# Mutating a minibinder against a bacterial HicB antitoxin

An exposed β-strand edge poses an awkward chemical problem: its backbone amides and carbonyls are already satisfied by water, so a binder must replace those hydrogen bonds while also suiting the greasy and charged side chains alongside. Our target, a HicB family antitoxin from a bacterial type II toxin-antitoxin system, offers such edges beside a helix.

Target sequence: MQYTMVTEKSPGNYAAYAPDLPDCIATGATREETVWEMRRALAFHVESLREHGEPVPEPRCIATMVNVAAHARSIDHLVLQTRIESVAYRGK

Starting 88-residue binder: DYEPVKAKIDATAEAKKDGTLQVKVNVISEDEVDMVVVKLEIRGKIFNLFLFFGEEEKKREKLGGKDVVIIKRTVNIPFSAFEPALNQ

The two are predicted to dock like this:
Amino acid sequence: MQYTMVTEKSPGNYAAYAPDLPDCIATGATREETVWEMRRALAFHVESLREHGEPVPEPRCIATMVNVAAHARSIDHLVLQTRIESVAYRGK
Amino acid sequence: DYEPVKAKIDATAEAKKDGTLQVKVNVISEDEVDMVVVKLEIRGKIFNLFLFFGEEEKKREKLGGKDVVIIKRTVNIPFSAFEPALNQ
């Protein structure tokens, strides 16, 4: 099973998401590490969905490169109020 | 394959002017910690931020006679990474 991943450079790291599972976020110090991180994140997340009887989205997204005139896209200011919960794990 | 462990986790998120969410995580545990999932609620949607740690990131100390592992991580996530789920 293969999911499309999108990576983005950020200050100090790369961030990634999967368009078919966009609530799954991973980061890494390099693009290669981010691929590794996302593979593990997706494996965990898909297994969690299955264990809880939740639907696992089919991989439907395809990434395609298109040529355009270079122009910066403006991202709206996102004023966030976030609630945070965290769980720690160890590998078996 | 992962199993949950007991840990003290302090996690904060701050929206920065450069269009990123800065997430800082501090972990202290008597157990090994190889991964943390930070659940972020943004506009009613829950995001799962997966952080995997290698041995080089783990500081091992004694606190009150107990062996603990201490991990600190800062990551920056561009707001655009959240938009696909927020726009559905």
């Amino acid at each position: 099973m293969q999911y499309t991943m999108v990576t983005e450079k950020s200050p100090g790291n790369y961030a990634a998401y999967a368009p078919d599972l966009p609530d799954c976020i991973a980061t890494g110090a390099t693009r290669e590490e981010t691929v590794w991180e996302m593979r593990r994140a997706l494996a965990f997340h898909v297994e969690s969905l299955r264990e809880h009887g939740e639907p696992v989205p089919e991989p439907r997204c395809i990434a395609t490169m298109v040529n355009v005139a270079a122009h910066a896209r403006s991202i709206d200011h996102l004023v966030l109020q976030t609630r945070i919960e965290s769980v720690a794990y160890r590998g078996k | 394959d992962y199993e949950p462990v007991k840990a003290k986790i302090d996690a904060t998120a701050e929206a920065k002017k450069d269009g990123t969410l800065q997430v800082k995580v501090n972990v202290i545990s008597e157990d090994e910690v190889d991964m943390v999932v930070v659940k972020l609620e943004i506009r009613g949607k829950i995001f799962n931020l997966f952080l995997f740690f290698g041995e080089e990131e783990k500081k091992r100390e004694k606190l009150g006679g107990k062996d603990v592992v201490i991990i600190k991580r800062t990551v920056n996530i561009p707001f655009s990474a959240f938009e696909p789920a927020l726009n559905q």

Every structure and outcome here is a computed prediction, with no laboratory measurement behind it. Each step mutates the parent sequence, the best binder so far, and is compared with it.

## Step 1: p.Tyr2Val + p.Val33Ile + p.Val37Tyr

What these mutations do to predicted binding is leave it about as is. In the binder's first strand, Val2 keeps the tyrosine's contacts with target Phe44, Tyr89 and Arg90 but loses Gly91. Binder Tyr37 adds packing against target Phe44 and Val87, perhaps compensating, while Ile33 still touches target Ala88. The parent stays.

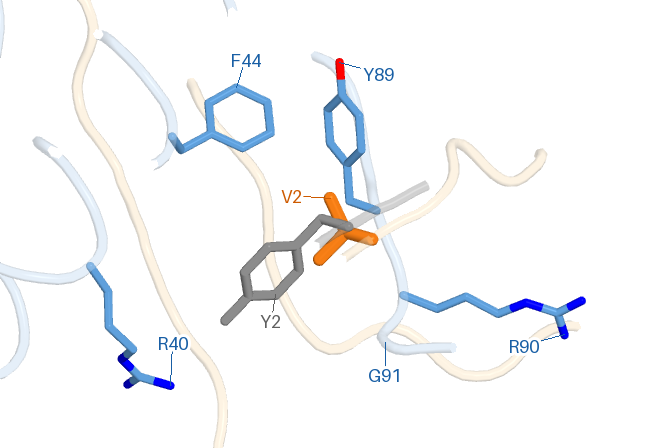
Binder p.Tyr2Val near target Phe44, Tyr89 and Arg90, with the old side chain gray, the new orange and target residues blue. Only one of the repeated predictions is pictured each time, with dashes for its possible hydrogen bonds; the text goes by what most predictions agree on, which may be fewer bonds.

## Step 2: p.Glu41Tyr + p.Asn48Met + p.Phe79Tyr

Swapping these in should leave an about equally good binder. Binder Tyr41 trades a salt bridge with target Arg83 for a hydrogen bond to Glu85. Met48 adds packing on target Asp23 and His45, and Tyr79 bonds to the target's Leu78 backbone. The new contacts bring no net gain, and none is kept.

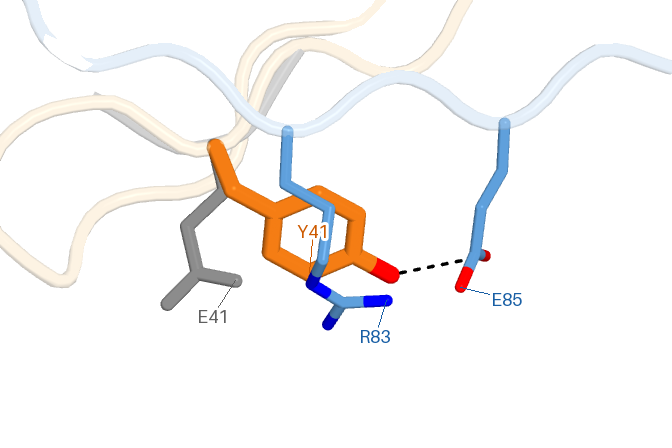
Binder p.Glu41Tyr beside target Arg83 and Glu85.

## Step 3: p.Glu3Trp + p.Ile77Glu

Consider this pair: it is predicted to hurt binding. The complex can no longer be placed with confidence. Binder Glu3 had formed a salt bridge with target Arg90, and Ile77 had covered target Ile25. Removing the first or putting a charge against the second could each be costly. Both are discarded.

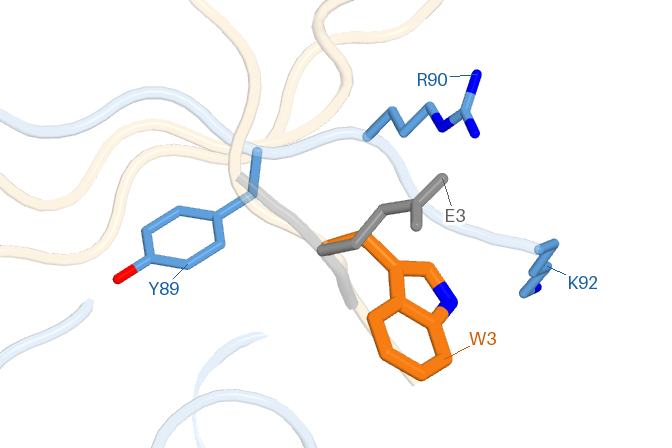
Binder p.Glu3Trp with target Tyr89, Arg90 and Lys92.

## Step 4: p.Asp1Ser + p.Arg43Asn + p.Ile46Thr

This variant is modelled to engage the target about as strongly as its parent. Binder Ser1 keeps the backbone bond to target Lys92, loop residue Asn43 bonds to the target's Val79 backbone, and Thr46 merely grazes target Asp23, as isoleucine did. These peripheral changes are not kept.

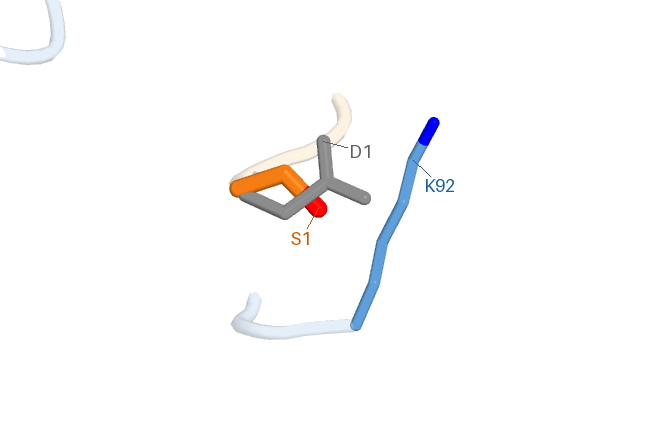
Binder p.Asp1Ser beside target Lys92.

## Step 5: p.Val5Ala + p.Asn48Phe

From what the model says, this pair likely enhances binding. Binder Phe48 retains the backbone pairing with target Asp23 and Ile25 and lays its ring against Asp23 and His45. Methionine reached both too, so the contacts alone don't explain the gain. The smaller Ala5 still bonds to the target's Ala88 backbone. Both enter the parent sequence.

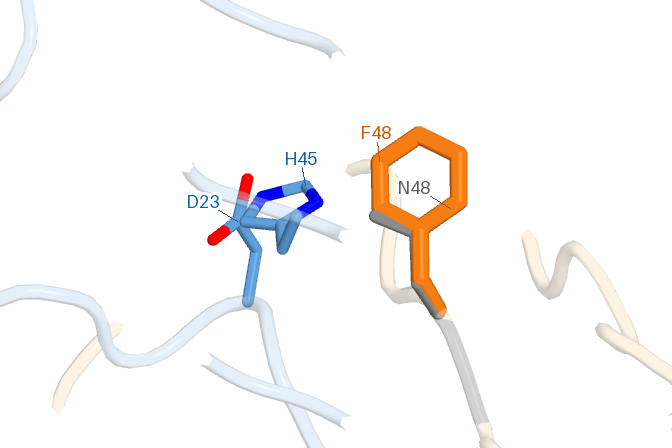
Binder p.Asn48Phe beside target Asp23 and His45.

## Step 6: p.Glu3Phe + p.Phe47Lys + p.Val75Glu

This variant's predicted engagement fades. Binder Phe3 keeps its backbone bond to target Arg90 but stops packing against it. Lys47 and Glu75 add hydrogen bonds to the target's Pro22 backbone and Thr27, respectively, yet binder Ile77 leaves target Ile25. The new bonds may not repay the cost of desolvating two charges. The parent stays.

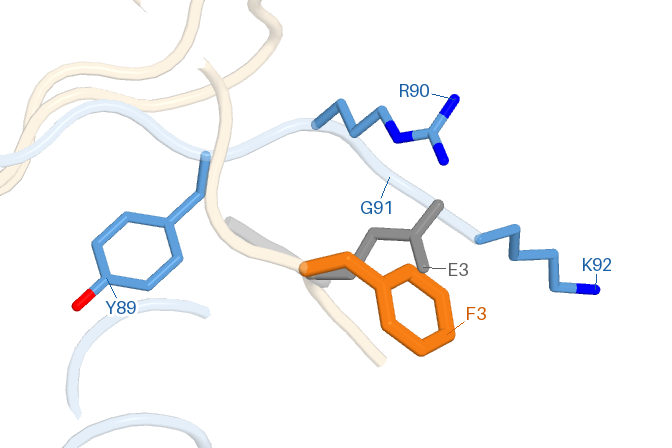
Binder p.Glu3Phe near target Arg90 and Lys92.

## Step 7: p.Phe50Tyr + p.Phe79Asp

The predicted effect here is stronger binding. Binder Tyr50 preserves the ring's packing on target Cys24, Ala41, Phe44 and His45, and adds a hydrogen bond to His45. In the binder's helix, Asp79 exchanges packing on target Asp76 and Leu80 for hydrogen bonds to His77 and the Leu78 backbone. Either could help, and both are carried forward.

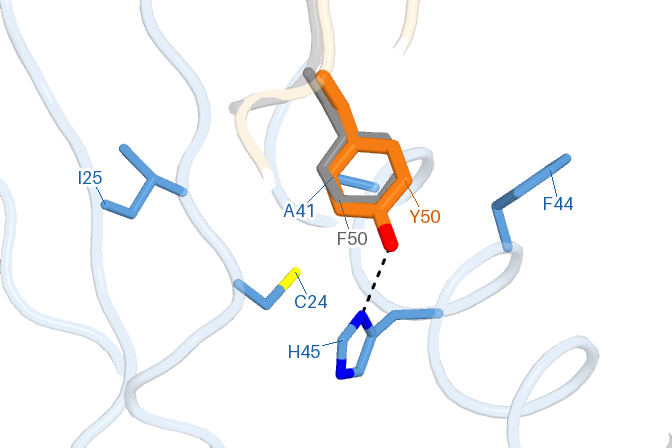
Binder p.Phe50Tyr among target Cys24, Ile25, Ala41, Phe44 and His45.

## Step 8: p.Ile9Leu + p.Phe47Tyr + p.Glu83Ala

Swapping in these three is expected to leave a weaker binder. Binder Leu9 touches target Ser86 and Val87 but loses Ala88, suggesting that isoleucine's branching fits this strand better. Tyr47 loses target Asp23, while binder position 83 has no lasting contact either way. None is kept.

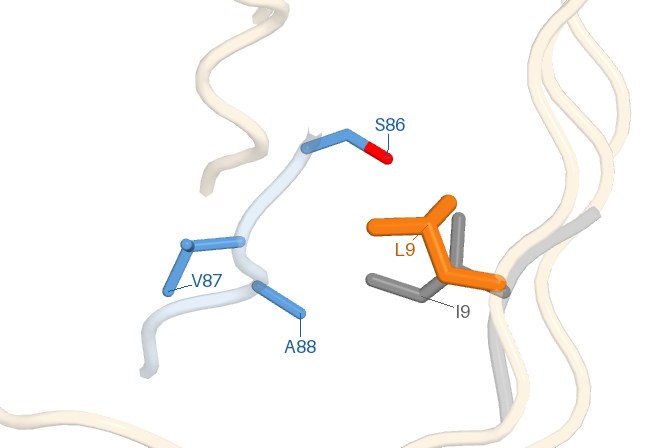
Binder p.Ile9Leu against target Ser86, Val87 and Ala88.

## Step 9: p.Val33Asn + p.Val37Ile + p.Lys39Ile

Take this trio: it helps predicted binding. Binder Ile37 reaches target Phe44 as well as Tyr89. Ile39 keeps lysine's backbone bond and packing with target Glu85, and its β-branching may steady the paired strand. Asn33 only skims the target around Ala88. All three join the parent sequence.

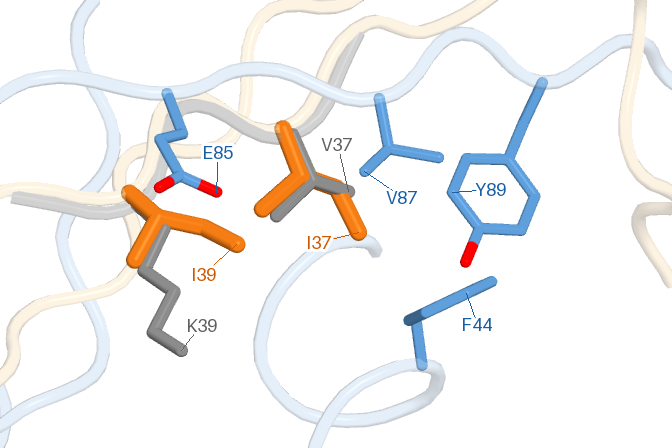
Binder p.Val37Ile + p.Lys39Ile with target Phe44, Glu85, Val87 and Tyr89.

## Step 10: p.Ala5Val + p.Ile39Lys + p.Tyr50Phe

This variant engages the target less strongly than its parent in the model. All three are reversions: binder Phe50 gives up the hydrogen bond to target His45, and Val5 trades target Tyr89 for Ala88. Lys39 gains a salt bridge with target Glu85, which does not rescue the set. The parent stays.

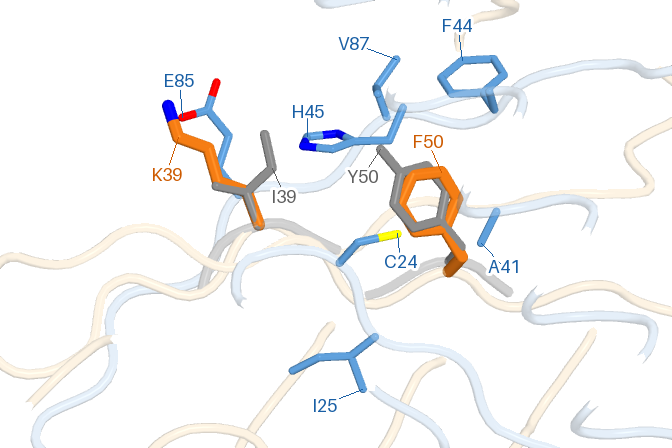
Binder p.Tyr50Phe + p.Ile39Lys with target residues including Phe44, His45 and Glu85.

## Step 11: p.Leu21Phe + p.Ile39Leu + p.Phe48Tyr

According to the model, these likely diminish binding. Binder Phe21 adds target Leu80 to its Thr82 contact, while Leu39 and Tyr48 keep their predecessors' partners. The contacts don't explain the decline, though leucine lacks the β-branching that strands favor. None is kept.

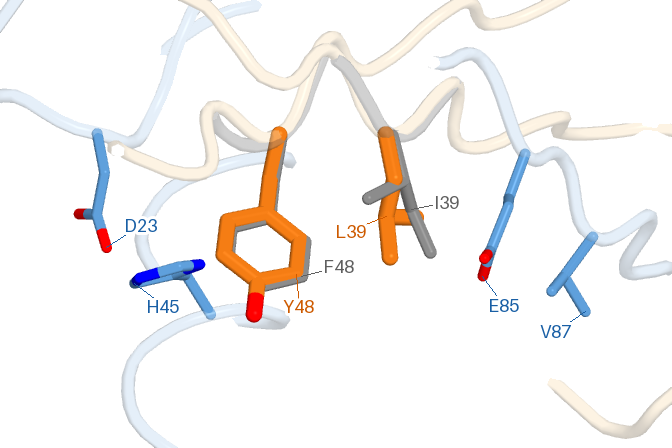
Binder p.Phe48Tyr + p.Ile39Leu with target Asp23, His45, Glu85 and Val87.

## Step 12: p.Pro4Met + p.Asn33Val + p.Ser80His

Engagement likely weakens with this variant. Binder Met4 still touches target Tyr89, and Val33 regains Ala88. His80 keeps serine's hydrogen bond to target Glu8 and adds packing on Tyr17, but its bulk may displace the helix: binder Pro84 and Ala85 lose target Tyr17 and Pro22. The Glu3 salt bridge to target Arg90 also goes. The parent stays.

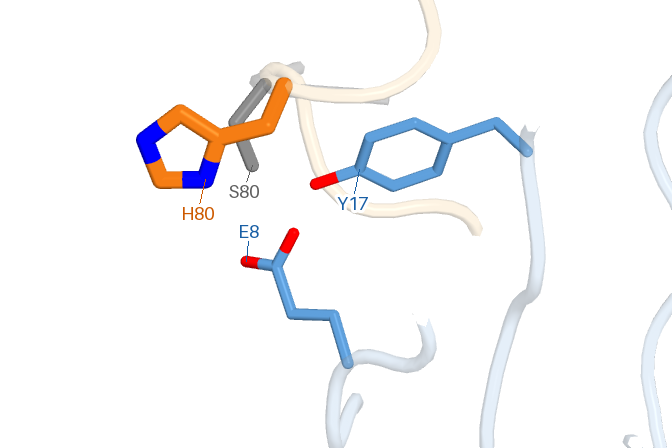
Binder p.Ser80His beside target Glu8 and Tyr17.

## Step 13: p.Ile42Thr + p.Pro84Val

This pair weakens computed binding. On the binder's helix, Val84 adds target Pro19 to the Tyr17 contact. Strand residue Thr42, smaller and more polar than isoleucine, loses its purchase on target Leu80, which may outweigh that addition. The pair is dropped.

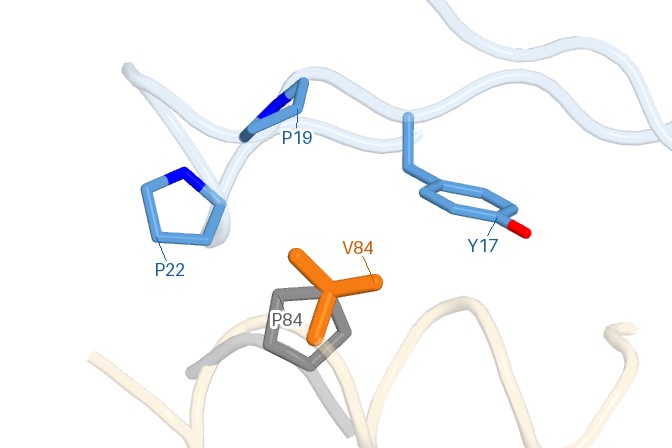
Binder p.Pro84Val near target Tyr17, Pro19 and Pro22.

## Step 14: p.Asp34Asn + p.Ile42Thr

These substitutions should leave a weaker binder. Binder Asp34 had bonded to the backbones of target Tyr89 and Gly91 and rested against Arg90, whose charge suits an acid; neutral Asn34 hardly makes contact. Thr42 again slips from target Leu80. Neither is kept.

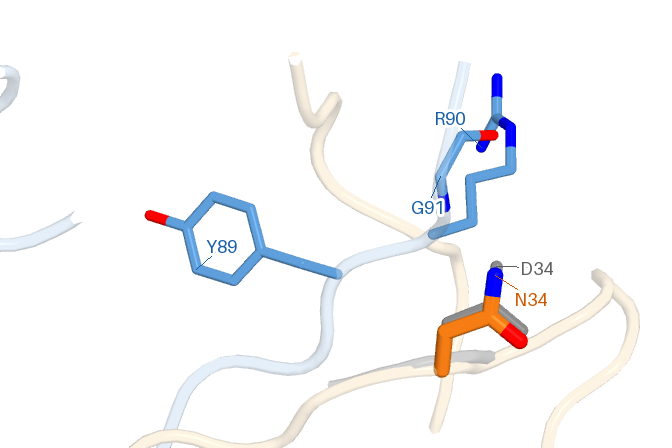
Binder p.Asp34Asn near target Tyr89, Arg90 and Gly91.

## Step 15: p.Val75Ile + p.Pro78Glu + p.Asp79Phe

This combination hurts predicted binding badly. Binder Glu78 loses proline's packing on target Glu8 and Ala15, and may be repelled by the former. Phe79 swaps a hydrogen bond to the target's Leu78 backbone for packing on Leu80. Ile75 loosens from target Thr27, and binder Ile77 leaves target Ile25. The parent stays.

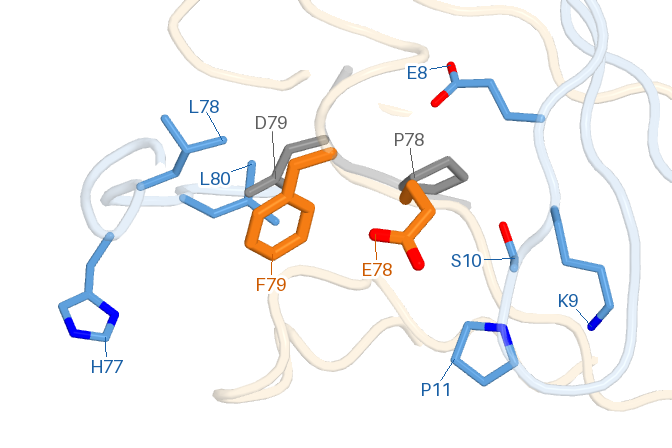
Binder p.Pro78Glu + p.Asp79Phe with target residues including Glu8, Ser10, Leu78 and Leu80.

## Step 16: p.Ala5Val + p.Asn33Tyr + p.Ile39Asn

This variant is predicted to engage less strongly than its parent. Binder Val5 and Tyr33 both rest on target Ala88, while Val5 loses target Tyr89 and Arg90, possibly through crowding. Asn39 keeps its contacts with target Glu85 but is a poorer strand former. None is kept.

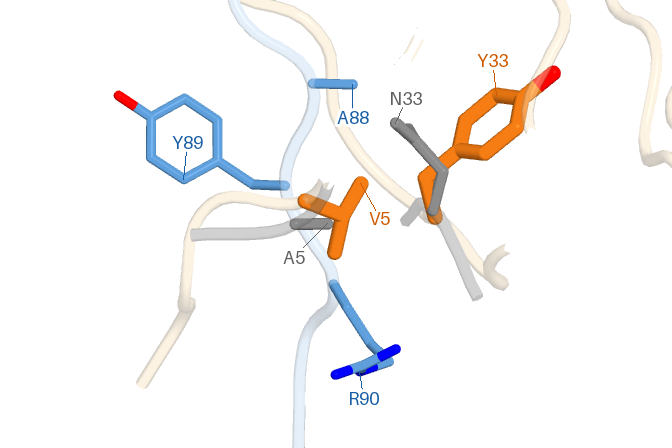
Binder p.Ala5Val + p.Asn33Tyr near target Ala88, Tyr89 and Arg90.

## Step 17: p.Asp1Ser + p.Val23Ile + p.Pro84Val

The model says these likely enhance binding. Binder Ile23 reaches target Ile84, where valine made no stable contact, and binder Val84 spreads across target Tyr17, Pro19 and Pro22. Ser1 keeps the backbone bond to target Lys92. Added hydrophobic burial is a plausible cause, and Thr42 now looks the likelier culprit in step 13. All three are carried forward.

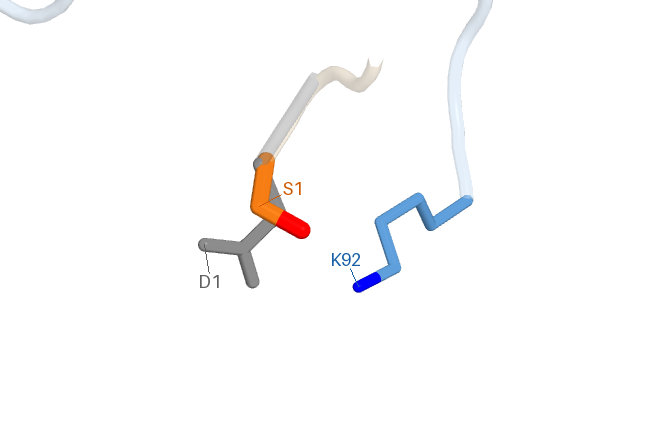
Binder p.Asp1Ser next to target Lys92.

## Step 18: p.Ala13Gln + p.Glu41Leu + p.Pro78Trp

Predicted engagement fades sharply. Binder Gln13 gains hydrogen bonds to target Thr82, but Leu41 forfeits the salt bridge with target Arg83. Bulky Trp78 leaves target Ala15 for Ser10 and Pro11, perhaps shifting the interface, as binder Phe47 and Ile77 both lose target Ile25. The parent stays.

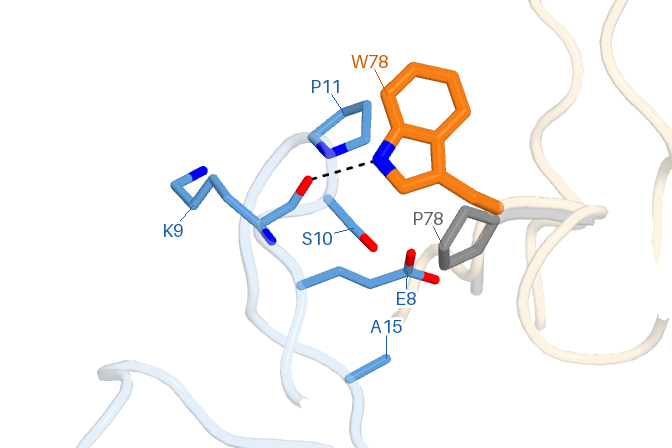
Binder p.Pro78Trp among target Glu8, Lys9, Ser10, Pro11 and Ala15.

## What the predictions favor

The best design combines steps 5, 7, 9 and 17. It is predicted to bind far better than the start, with a confidently modelled interface.

Final sequence: SYEPAKAKIDATAEAKKDGTLQIKVNVISEDENDMVIVILEIRGKIFFLYLFFGEEEKKREKLGGKDVVIIKRTVNIPDSAFEVALNQ

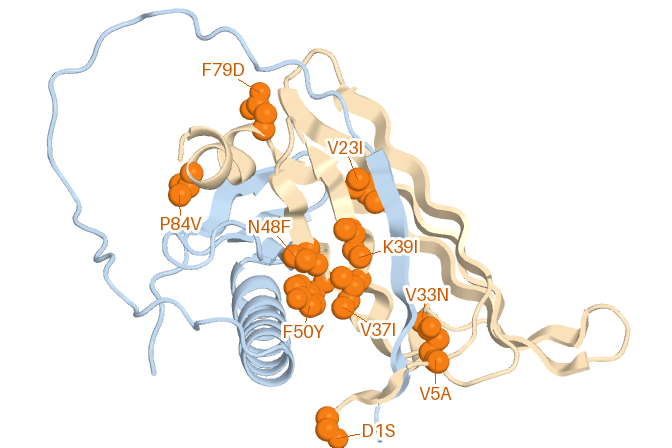
The final complex, with the target pale blue, the binder pale orange and side chains differing from the start as orange spheres.

Since the mutations came in groups, individual preferences are inferences. The predictions favor backbone pairing along target Arg83 to Lys92 and at Asp23 and Ile25, with β-branched isoleucines at binder positions 9, 37 and 39. They favor aromatic rings at binder 48 and 50 against target His45, with a hydroxyl at 50. Hydrophobic binder side chains should cover target Ile25 (positions 47 and 77), Ile84 (23), and Tyr17, Pro19 and Pro22 (84).

Acids suit binder positions 3 and 34 near target Arg90, 41 near Arg83, and 79 by the Leu78 backbone. The predictions argue against enlarging binder Ala5 or Ser80, making Ile42 polar, placing charges by target Ile25 and, above all, replacing binder Pro78, which was changed in both of the steepest predicted declines.